# Reshaping a minibinder against a peptidylprolyl isomerase

The target was a peptidylprolyl isomerase from leotiomyceta, possibly a single domain of the protein.

Target sequence: MATQLEKKVIQPGNKTDYPKTGDEVTIQYTGWLHEPSKAANGYKGKQFDSSVGRGDFKTQIGVGRVIPGWDQGVLQMSLGEKCTLTIPGRMAYGDRGFPGLIPPDATLIFDVYLKGINSKKI

Starting minibinder sequence: QNYLAVEAYDEDGNPVTLSEDQKRRAAELAAKLREGDFFAVDGKVFLIVEKTATSVTLELRPFRPAHNPRAYQ

Folding the sequences together gives this model.
């Protein structure tokens, strides 16, 4: 079980434009529950959400509007980057979870594509 | 525990159709929650708008799990 945020770069970004705390980011993502038995598929278990087909997700970053694992992980991405974040429960929904969707203490896996920082877009 | 009658609407006030199984599962979750709480059934996120001793009224919300639930306060 992951105890720290883990970030794996899948596709590098431009390595010059990084979001700062308070920036609005534009993100395409898919999220899964971590499943220990699925190591061959990046531990991706049941998918609980995706922005694909629902429009890109926009949020201020670094200010507590998203779960802590996103606030920390997305600040490390450059524009155009795709990464996989493995987020321990304490940096996600904790011991409460999200009733009916995310169990208590769940580790989450997100594929994240950083498509925009404020007015800068891919 | 008592089976709450479940009605659901979207943000525009249009009815959201739930199967009898979805209504049962929503009632079970809502029984343990309060007005203003969120929960999910089959990936759909609902806000509890009103809860009485016999019923619960739900509003379908476009909540995304990346959101911190406290940010809706």
């Amino acid at each position: 079980m992951a105890t720290q945020l883990e970030k794996k770069v899948i596709q590098p970004g431009n390595k010059t434009d990084y979001p700062k705390t308070g920036d609005e980011v534009t993100i395409q993502y898919t999220g899964w529950l971590h499943e220990p038995s699925k190591a061959a598929n990046g531990y991706k278990g049941k998918q609980f959400d995706s922005s694909v087909g629902r429009g890109d997700f926009k949020t201020q970053i670094g200010v507590g509007r998203v779960i802590p694992g996103w606030d920390q992980g997305v600040l490390q991405m450059s524009l155009g980057e795709k990464c996989t974040l493995t987020i321990p429960g304490r940096m996600a929904y904790g011991d409460r979870g999200f009733p009916g969707l995310i169990p208590p203490d769940a580790t989450l896996i997100f594929d994240v594509y950083l498509k925009g920082i404020n007015s800068k877009k891919i | 525990q008592n089976y709450l009658a479940v009605e659901a609407y979207d943000e525009d006030g249009n009815p959201v159709t739930l199967s009898e199984d979805q209504k049962r599962r929503a009632a079970e979750l809502a029984a343990k929650l309060r007005e203003g709480d969120f929960f999910a059934v089959d990936g759909k996120v609902f806000l509890i708008v009103e809860k009485t001793a016999t019923s619960v009224t739900l509003e379908l919300r476009p909540f995304r799990p990346a959101h911190n639930p406290r940010a809706y306060q």

All structures and binding outcomes here were computed rather than measured, so experiments might show something different.

## The binder's second strand and the target's Phe98–Leu101 loop

The first variant changed the binder's phenylalanine 39 to isoleucine and alanine 66 to glutamine, and computed binding went down. On the binder's second strand, Phe39 had rested against target Pro99, which isoleucine only grazed. In the binder's loop, Gln66 kept alanine's contacts with target Ile67 and Trp70, reached Phe57 and hydrogen-bonded to Tyr29. Nearby, binder Arg64 traded its bonds to the backbone of target Arg54 and Gly55 for one to Tyr29. Neither substitution could be blamed alone, and the starting sequence remained the working design.

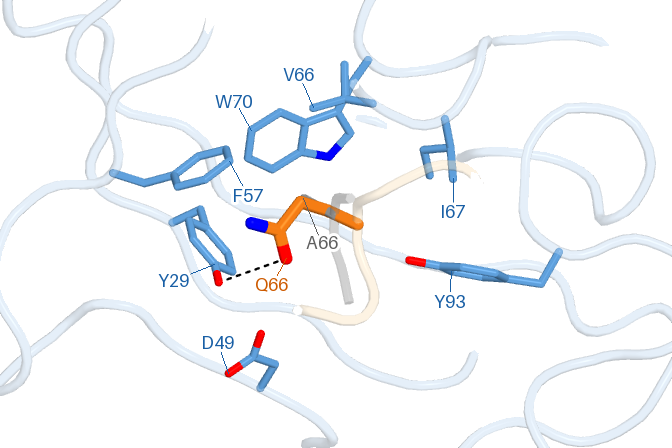
Alanine 66 to glutamine, with the old side chain gray, the new one orange and target residues, including Tyr29, Phe57 and Trp70, blue. Only one of the repeated predictions is pictured each time, with dashes for its possible hydrogen bonds; only those that persist from model to model count as bonds in the text.

Changing alanine 40 to leucine together with phenylalanine 63 to isoleucine made the modelled interface deteriorate sharply. Binder Ala40 had tucked against target Phe98 and Leu101 while its backbone bonded to that of Pro99, and binder Phe63 had also leaned on Phe98. The variant could not be placed reliably on the target. Leucine may have crowded the close backbone pairing, though the lost aromatic ring could also have mattered.

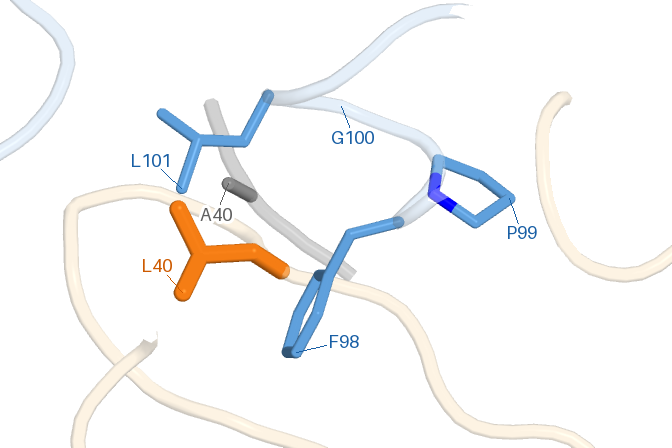
Alanine 40 to leucine, beside target Phe98, Pro99, Gly100 and Leu101.

With leucine 29 changed to lysine in its first helix, the design was expected to be a far weaker binder. The leucine had only brushed target Pro99 and Gly100, yet no convincing bound arrangement emerged with lysine. A charge was perhaps costly beside a stretch of the target with no acidic side chain to balance it.

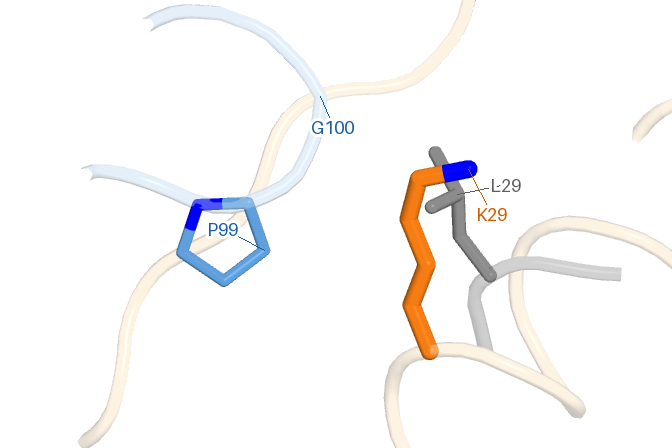
Leucine 29 to lysine, near target Pro99 and Gly100.

Taking leucine 29 to tyrosine left computed binding essentially unchanged. The ring lay against target Pro99 and Gly100, and the tyrosine hydrogen-bonded to the Gly100 backbone. Elsewhere, binder Phe63 took over from Pro65 in touching target Leu101, and binder Arg64 lost its bonds to the target backbone. Gains and losses may have cancelled, and the working design kept leucine.

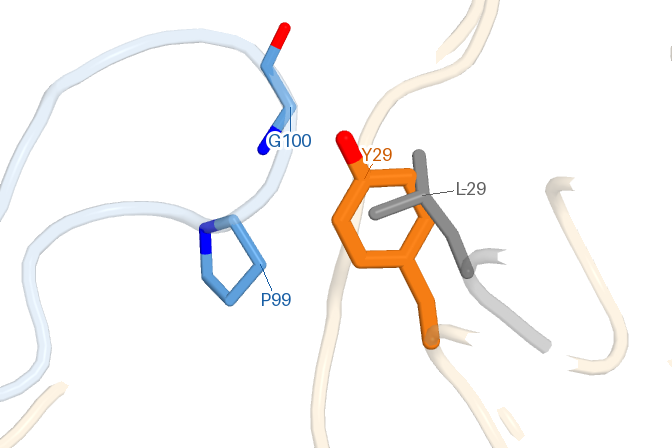
Leucine 29 to tyrosine, with target Pro99 and Gly100.

## An outlying loop and the binder's contact face

The variant with alanine 53 changed to lysine was superior by the score and became the working design. Neither residue made a lasting contact with the target from this binder loop, so direct contacts did not explain the gain.

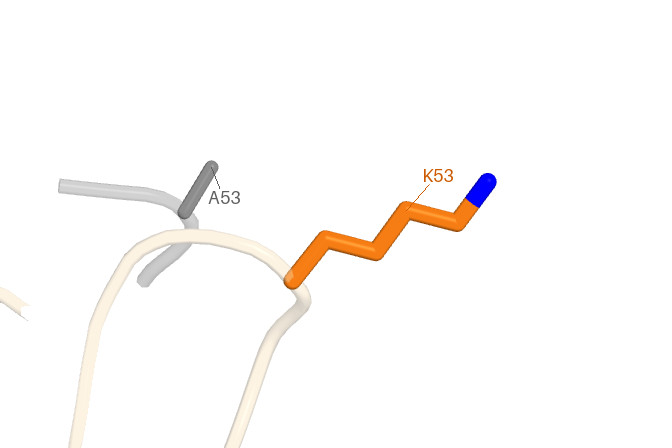
Alanine 53 to lysine, with no target residue close enough to be drawn.

Computed binding fell steeply when phenylalanine 39 was changed to tryptophan. Phenylalanine had sat against target Pro99, whereas the tryptophan variant had no trustworthy placement. Aromatic rings often stack well on proline, so the likelier difficulty was the size or shape of the indole.

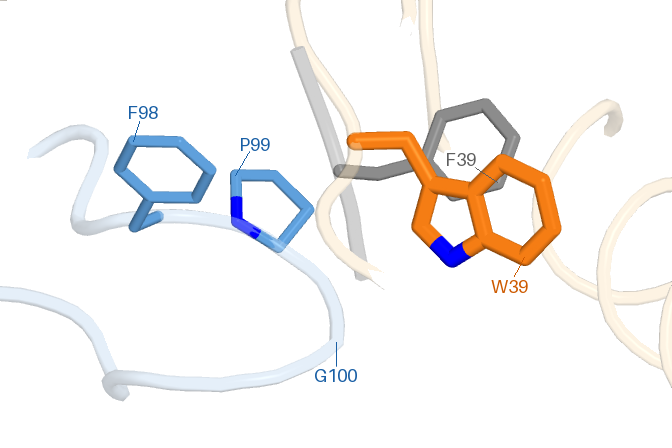
Phenylalanine 39 to tryptophan, next to target Phe98, Pro99 and Gly100.

Changing arginine 64 to leucine gave a variant that was inferior by the score. The binder's arginine had lain against target Arg54 despite their shared positive charge. Leucine removed that apparent conflict but made only glancing contact with Arg54 and target residues such as Tyr29 and Phe57. The long arginine side chain may have contributed more in packing than it cost in repulsion.

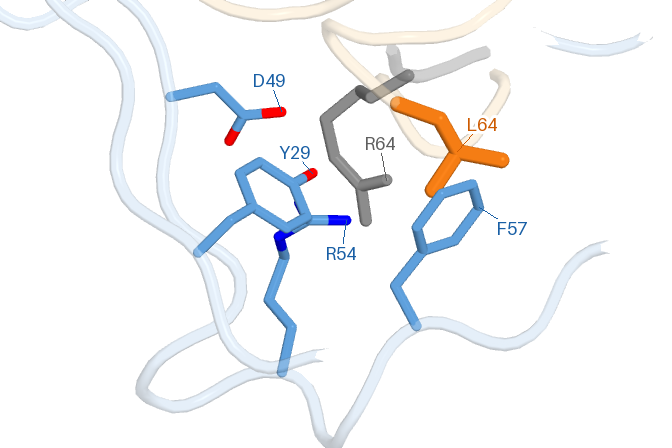
Arginine 64 to leucine, among target Tyr29, Asp49, Arg54 and Phe57.

A substitution of alanine 40 to methionine was expected to yield a much weaker binder. Alanine's snug fit against target Phe98 and Leu101, with its backbone bond to Pro99, gave way to a complex that could not be modelled with confidence. Taken with the earlier leucine variant, this suggested that the two backbones needed a small side chain here to come together.

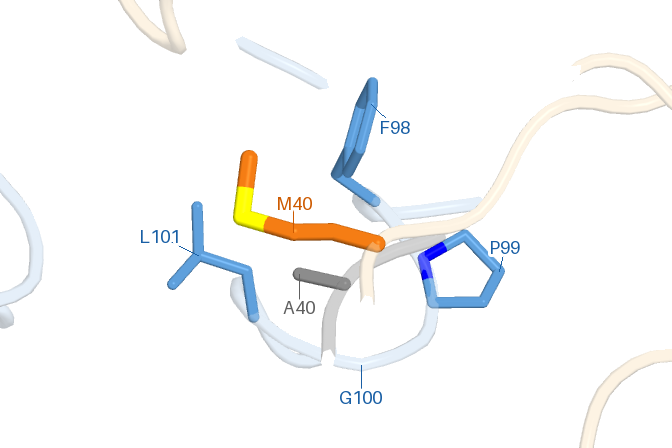
Alanine 40 to methionine, facing the target loop from Phe98 to Leu101.

## The target's aromatic pocket and its rim

The modelled interface deteriorated when phenylalanine 63 to leucine was combined with histidine 67 to asparagine. Binder Leu63 lay against target Asp49 and Leu101 and bonded through its backbone to Arg54, but lacked phenylalanine's contact with Phe98. Binder His67 had paired its backbone with that of target Arg65, whereas Asn67 only skimmed the surface. Either loss could have been responsible.

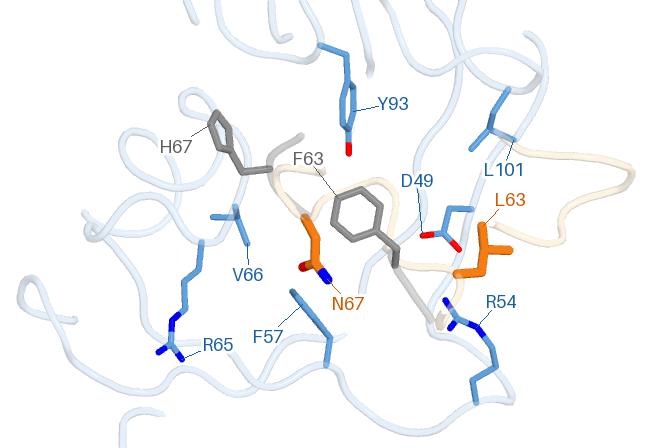
Phenylalanine 63 to leucine and histidine 67 to asparagine, with the old binder laid onto the new pose near target Asp49, Arg54, Arg65 and Leu101.

Changing proline 65 to glutamate lowered computed binding. In the Lys53 working design, binder Pro65 occupied a pocket formed by target Tyr29, Phe57, Trp70 and Phe110, with a backbone bond to Ile67. Glutamate gained hydrogen bonds to target Tyr29 and Tyr93, but gave up Phe57, Trp70 and Ile67 and came close to Asp49. A carboxylate probably suited this site poorly, given the aromatic walls and the neighbouring negative charge.

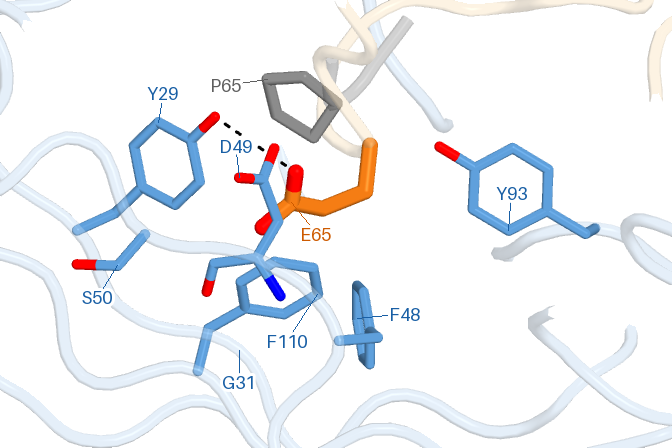
Proline 65 to glutamate, with target Tyr29, Phe48, Asp49, Tyr93 and Phe110.

On the binder's second strand, aspartate 37 to tyrosine proved inferior by the score. Aspartate had formed a salt bridge with target Arg96. Tyrosine still touched that arginine and hydrogen-bonded to it, but a neutral contact apparently could not replace the pairing of opposite charges.

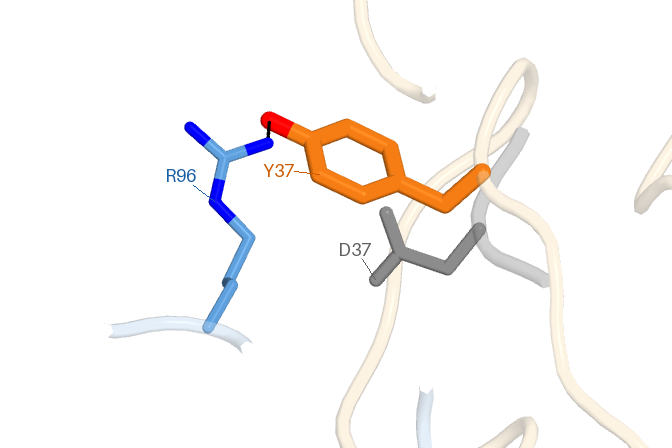
Aspartate 37 to tyrosine, beside target Arg96.

Glycine 43 to asparagine and alanine 66 to proline came together, and computed binding went up. Binder Ala66 had offered only a backbone bond to target Tyr93. Pro66 kept it, settled among target Tyr29, Phe57, Trp70 and Phe110, and bonded to the Ile67 backbone, while binder Pro65 picked up contact with target Tyr93. Binder Asn43 made no consistent contact. A rigid, nonpolar ring in the aromatic pocket was a plausible explanation, although the two effects were not separated. Both substitutions entered the working design.

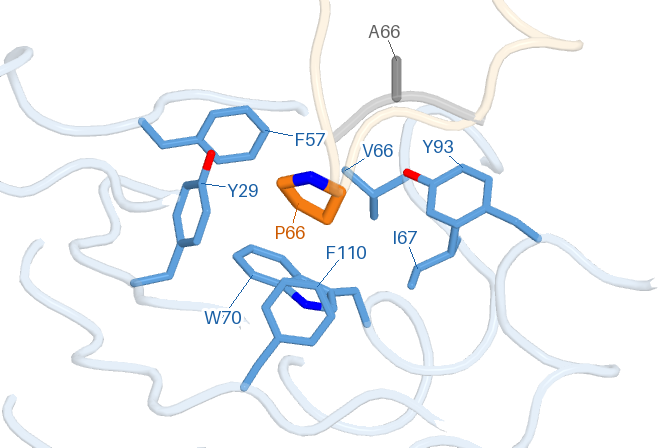
Alanine 66 to proline, with the old binder laid onto the new pose among target Tyr29, Phe57, Trp70 and Phe110.

The variant that changed phenylalanine 38 to threonine was expected to bind far more weakly. Both residues touched target Phe98, and the only contact lost was a hydrogen bond from binder Arg64 to target Tyr29. That hardly explained so large a drop. A small polar side chain may have covered Phe98 less well or given the binder's own fold less support.

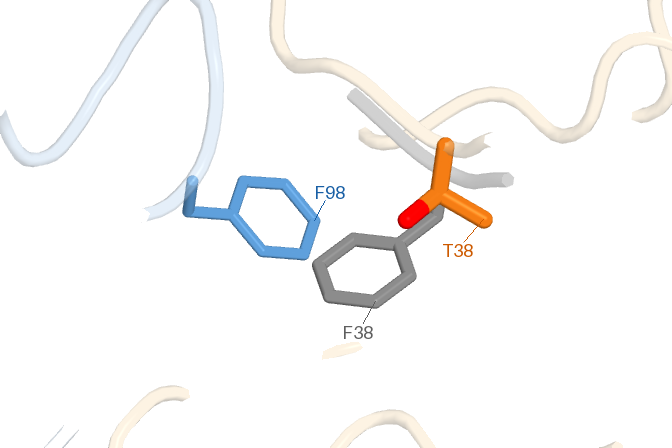
Phenylalanine 38 to threonine, against target Phe98.

## The binder's loop from residue 63 to 69

When proline 66 was changed to tryptophan, the modelled interface improved, and this became the working design. Tryptophan did not inherit proline's place in the pocket and kept only the backbone bond to target Tyr93. The binder shifted, leaving its Pro65 against target Phe57 and Trp70. Binder Phe63 gained target Phe48 and Asp49, and binder Ala40 gained Gly100, while binder Arg64 lost its bond to target Tyr29 and its packing against Arg54. The benefit therefore seemed to come from reseating the binder more than from any contact of the indole.

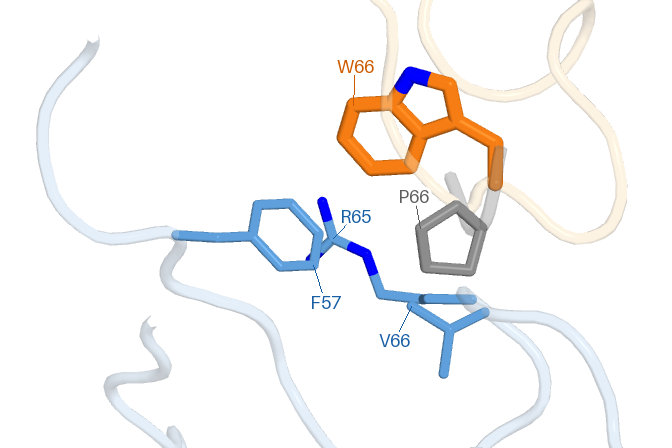
Proline 66 to tryptophan, with the old binder laid onto the new pose near target Phe57, Arg65 and Val66.

Changing proline 69 to arginine sent computed binding far down. Proline had only grazed target Phe98, and arginine did no more at target Gly64, but binder His67 lost its backbone pairing with target Arg65. Because proline restricts its own backbone, it may have been holding the loop in shape for its neighbours.

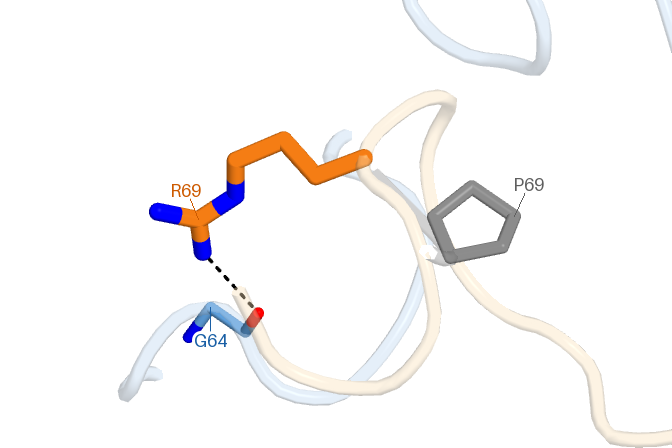
Proline 69 to arginine, with the old binder laid onto the new pose beside target Gly64.

Pairing proline 65 to methionine with proline 69 to arginine was also far inferior by the score. Binder Met65 touched target Val66, Ile67, Trp70, Tyr93 and Phe110, but lacked proline's backbone bond to Ile67, and binder Arg69 found no regular partner. Binder Trp66 and His67 lost their backbone bonds to target Tyr93 and Arg65, respectively. Broader hydrophobic contact seemingly did not make up for a poorly anchored loop.

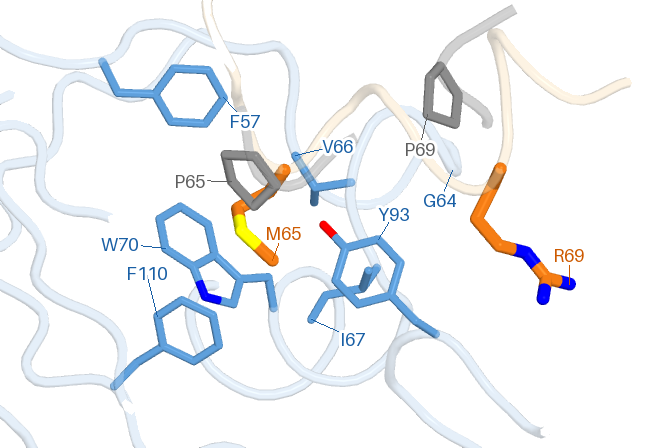
Proline 65 to methionine and proline 69 to arginine, with target residues including Val66, Ile67, Trp70 and Tyr93.

With phenylalanine 38 changed to valine and phenylalanine 63 to tryptophan, the modelled interface deteriorated badly. Binder Val38 still met target Phe98. Binder Phe63, however, had spanned target Phe48, Asp49, Tyr93, Phe98 and Leu101, and tryptophan held none of them. The binder moved, and its Pro65 lost target Phe57. The indole may have been too large for this recess, though the earlier threonine variant suggested that removing the ring at position 38 was costly too.

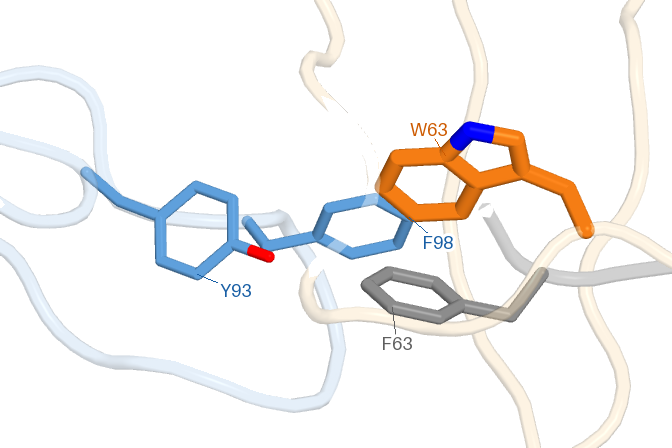
Phenylalanine 63 to tryptophan, with the old binder laid onto the new pose near target Tyr93 and Phe98.

Made on its own, proline 65 to methionine was expected to produce a much weaker binder. Proline's contacts with target Phe57, Trp70 and Ile67 were exchanged for packing against Asp49 and Phe110 and backbone bonds to Asp49 and Tyr93. Binder His67 again let go of target Arg65 and Val66. Methionine was thus damaging even with binder Pro69 intact, probably because a flexible chain could not set the loop's geometry as the ring had.

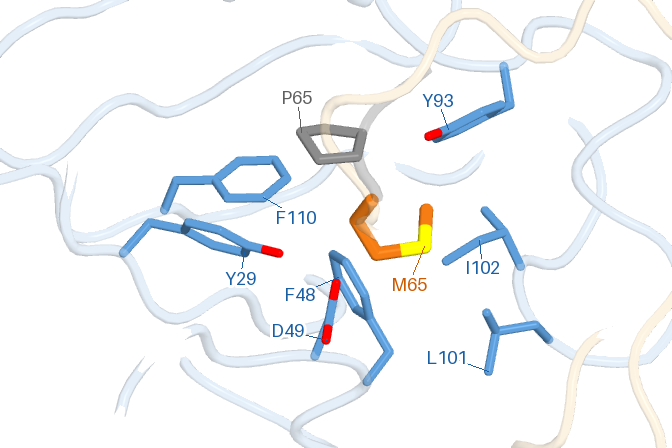
Proline 65 to methionine, among target Tyr29, Asp49, Tyr93 and Phe110.

Returning tryptophan 66 to proline while changing proline 69 to arginine brought computed binding down. The binder shifted, and its Pro66 re-entered the aromatic pocket. Binder Arg69 lay on target Tyr93 and Phe98 and bonded to the Gly97 backbone, but approached the positive charge of Arg96. Binder Asp37 regained its salt bridge to that arginine, while binder Phe63 lost target Phe48 and Asp49. The drop was smaller than with Arg69 alone, suggesting that its cost depended on how the loop was seated. The working design kept Trp66 and Pro69.

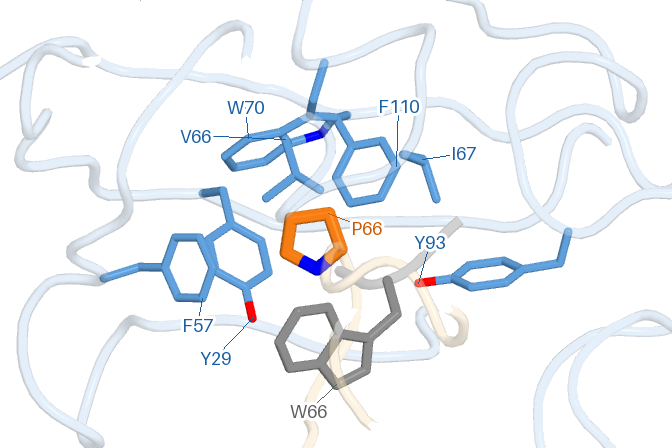
Tryptophan 66 to proline, with the old binder laid onto the new pose among target Tyr29, Phe57, Ile67, Trp70 and Phe110.

## The interface as a whole

The best design overall carried glycine 43 to asparagine, alanine 53 to lysine and, by way of proline, alanine 66 to tryptophan. It was far superior to the start by the score, and its interface was predicted with confidence. In this complex, binder Asn43 touched target Leu101 and hydrogen-bonded to the Gln47 backbone.

Final sequence: QNYLAVEAYDEDGNPVTLSEDQKRRAAELAAKLREGDFFAVDNKVFLIVEKTKTSVTLELRPFRPWHNPRAYQ

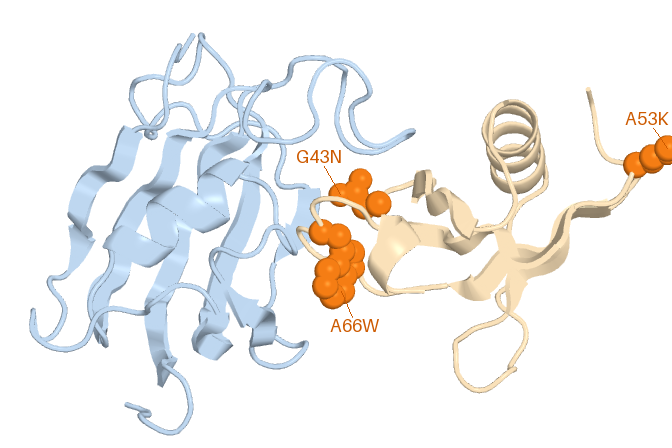
The whole final complex, with the target pale blue, the binder pale orange and the side chains that differ from the start as orange spheres.

The predictions favored a binder that held two neighbouring parts of the target. At the target's Phe98–Leu101 loop, they preferred phenylalanines at binder positions 38 and 39, covering Phe98 and Pro99, and a small alanine at 40, where the backbones paired. At the aromatic pocket, they favored binder Pro65 against target Phe57 and Trp70, with binder Phe63 spread along the rim. Backbone hydrogen bonds from binder residues 65, 66 and 67 tied the loop to target Ile67, Tyr93 and Arg65. In supporting roles on the binder, they preferred Asp37, Arg64, Trp66 and Pro69, along with Lys53 for reasons the contacts did not reveal.

The models argued against a positive charge at binder position 29, extra bulk at 39 or 40, a small side chain at 38, and glutamate or methionine in place of Pro65. Replacing binder Phe63 also looked unfavorable, although it was only tested alongside other substitutions. New side-chain contacts did not raise predicted binding when they came at the expense of the loop's backbone bonds to target Arg65 and Ile67.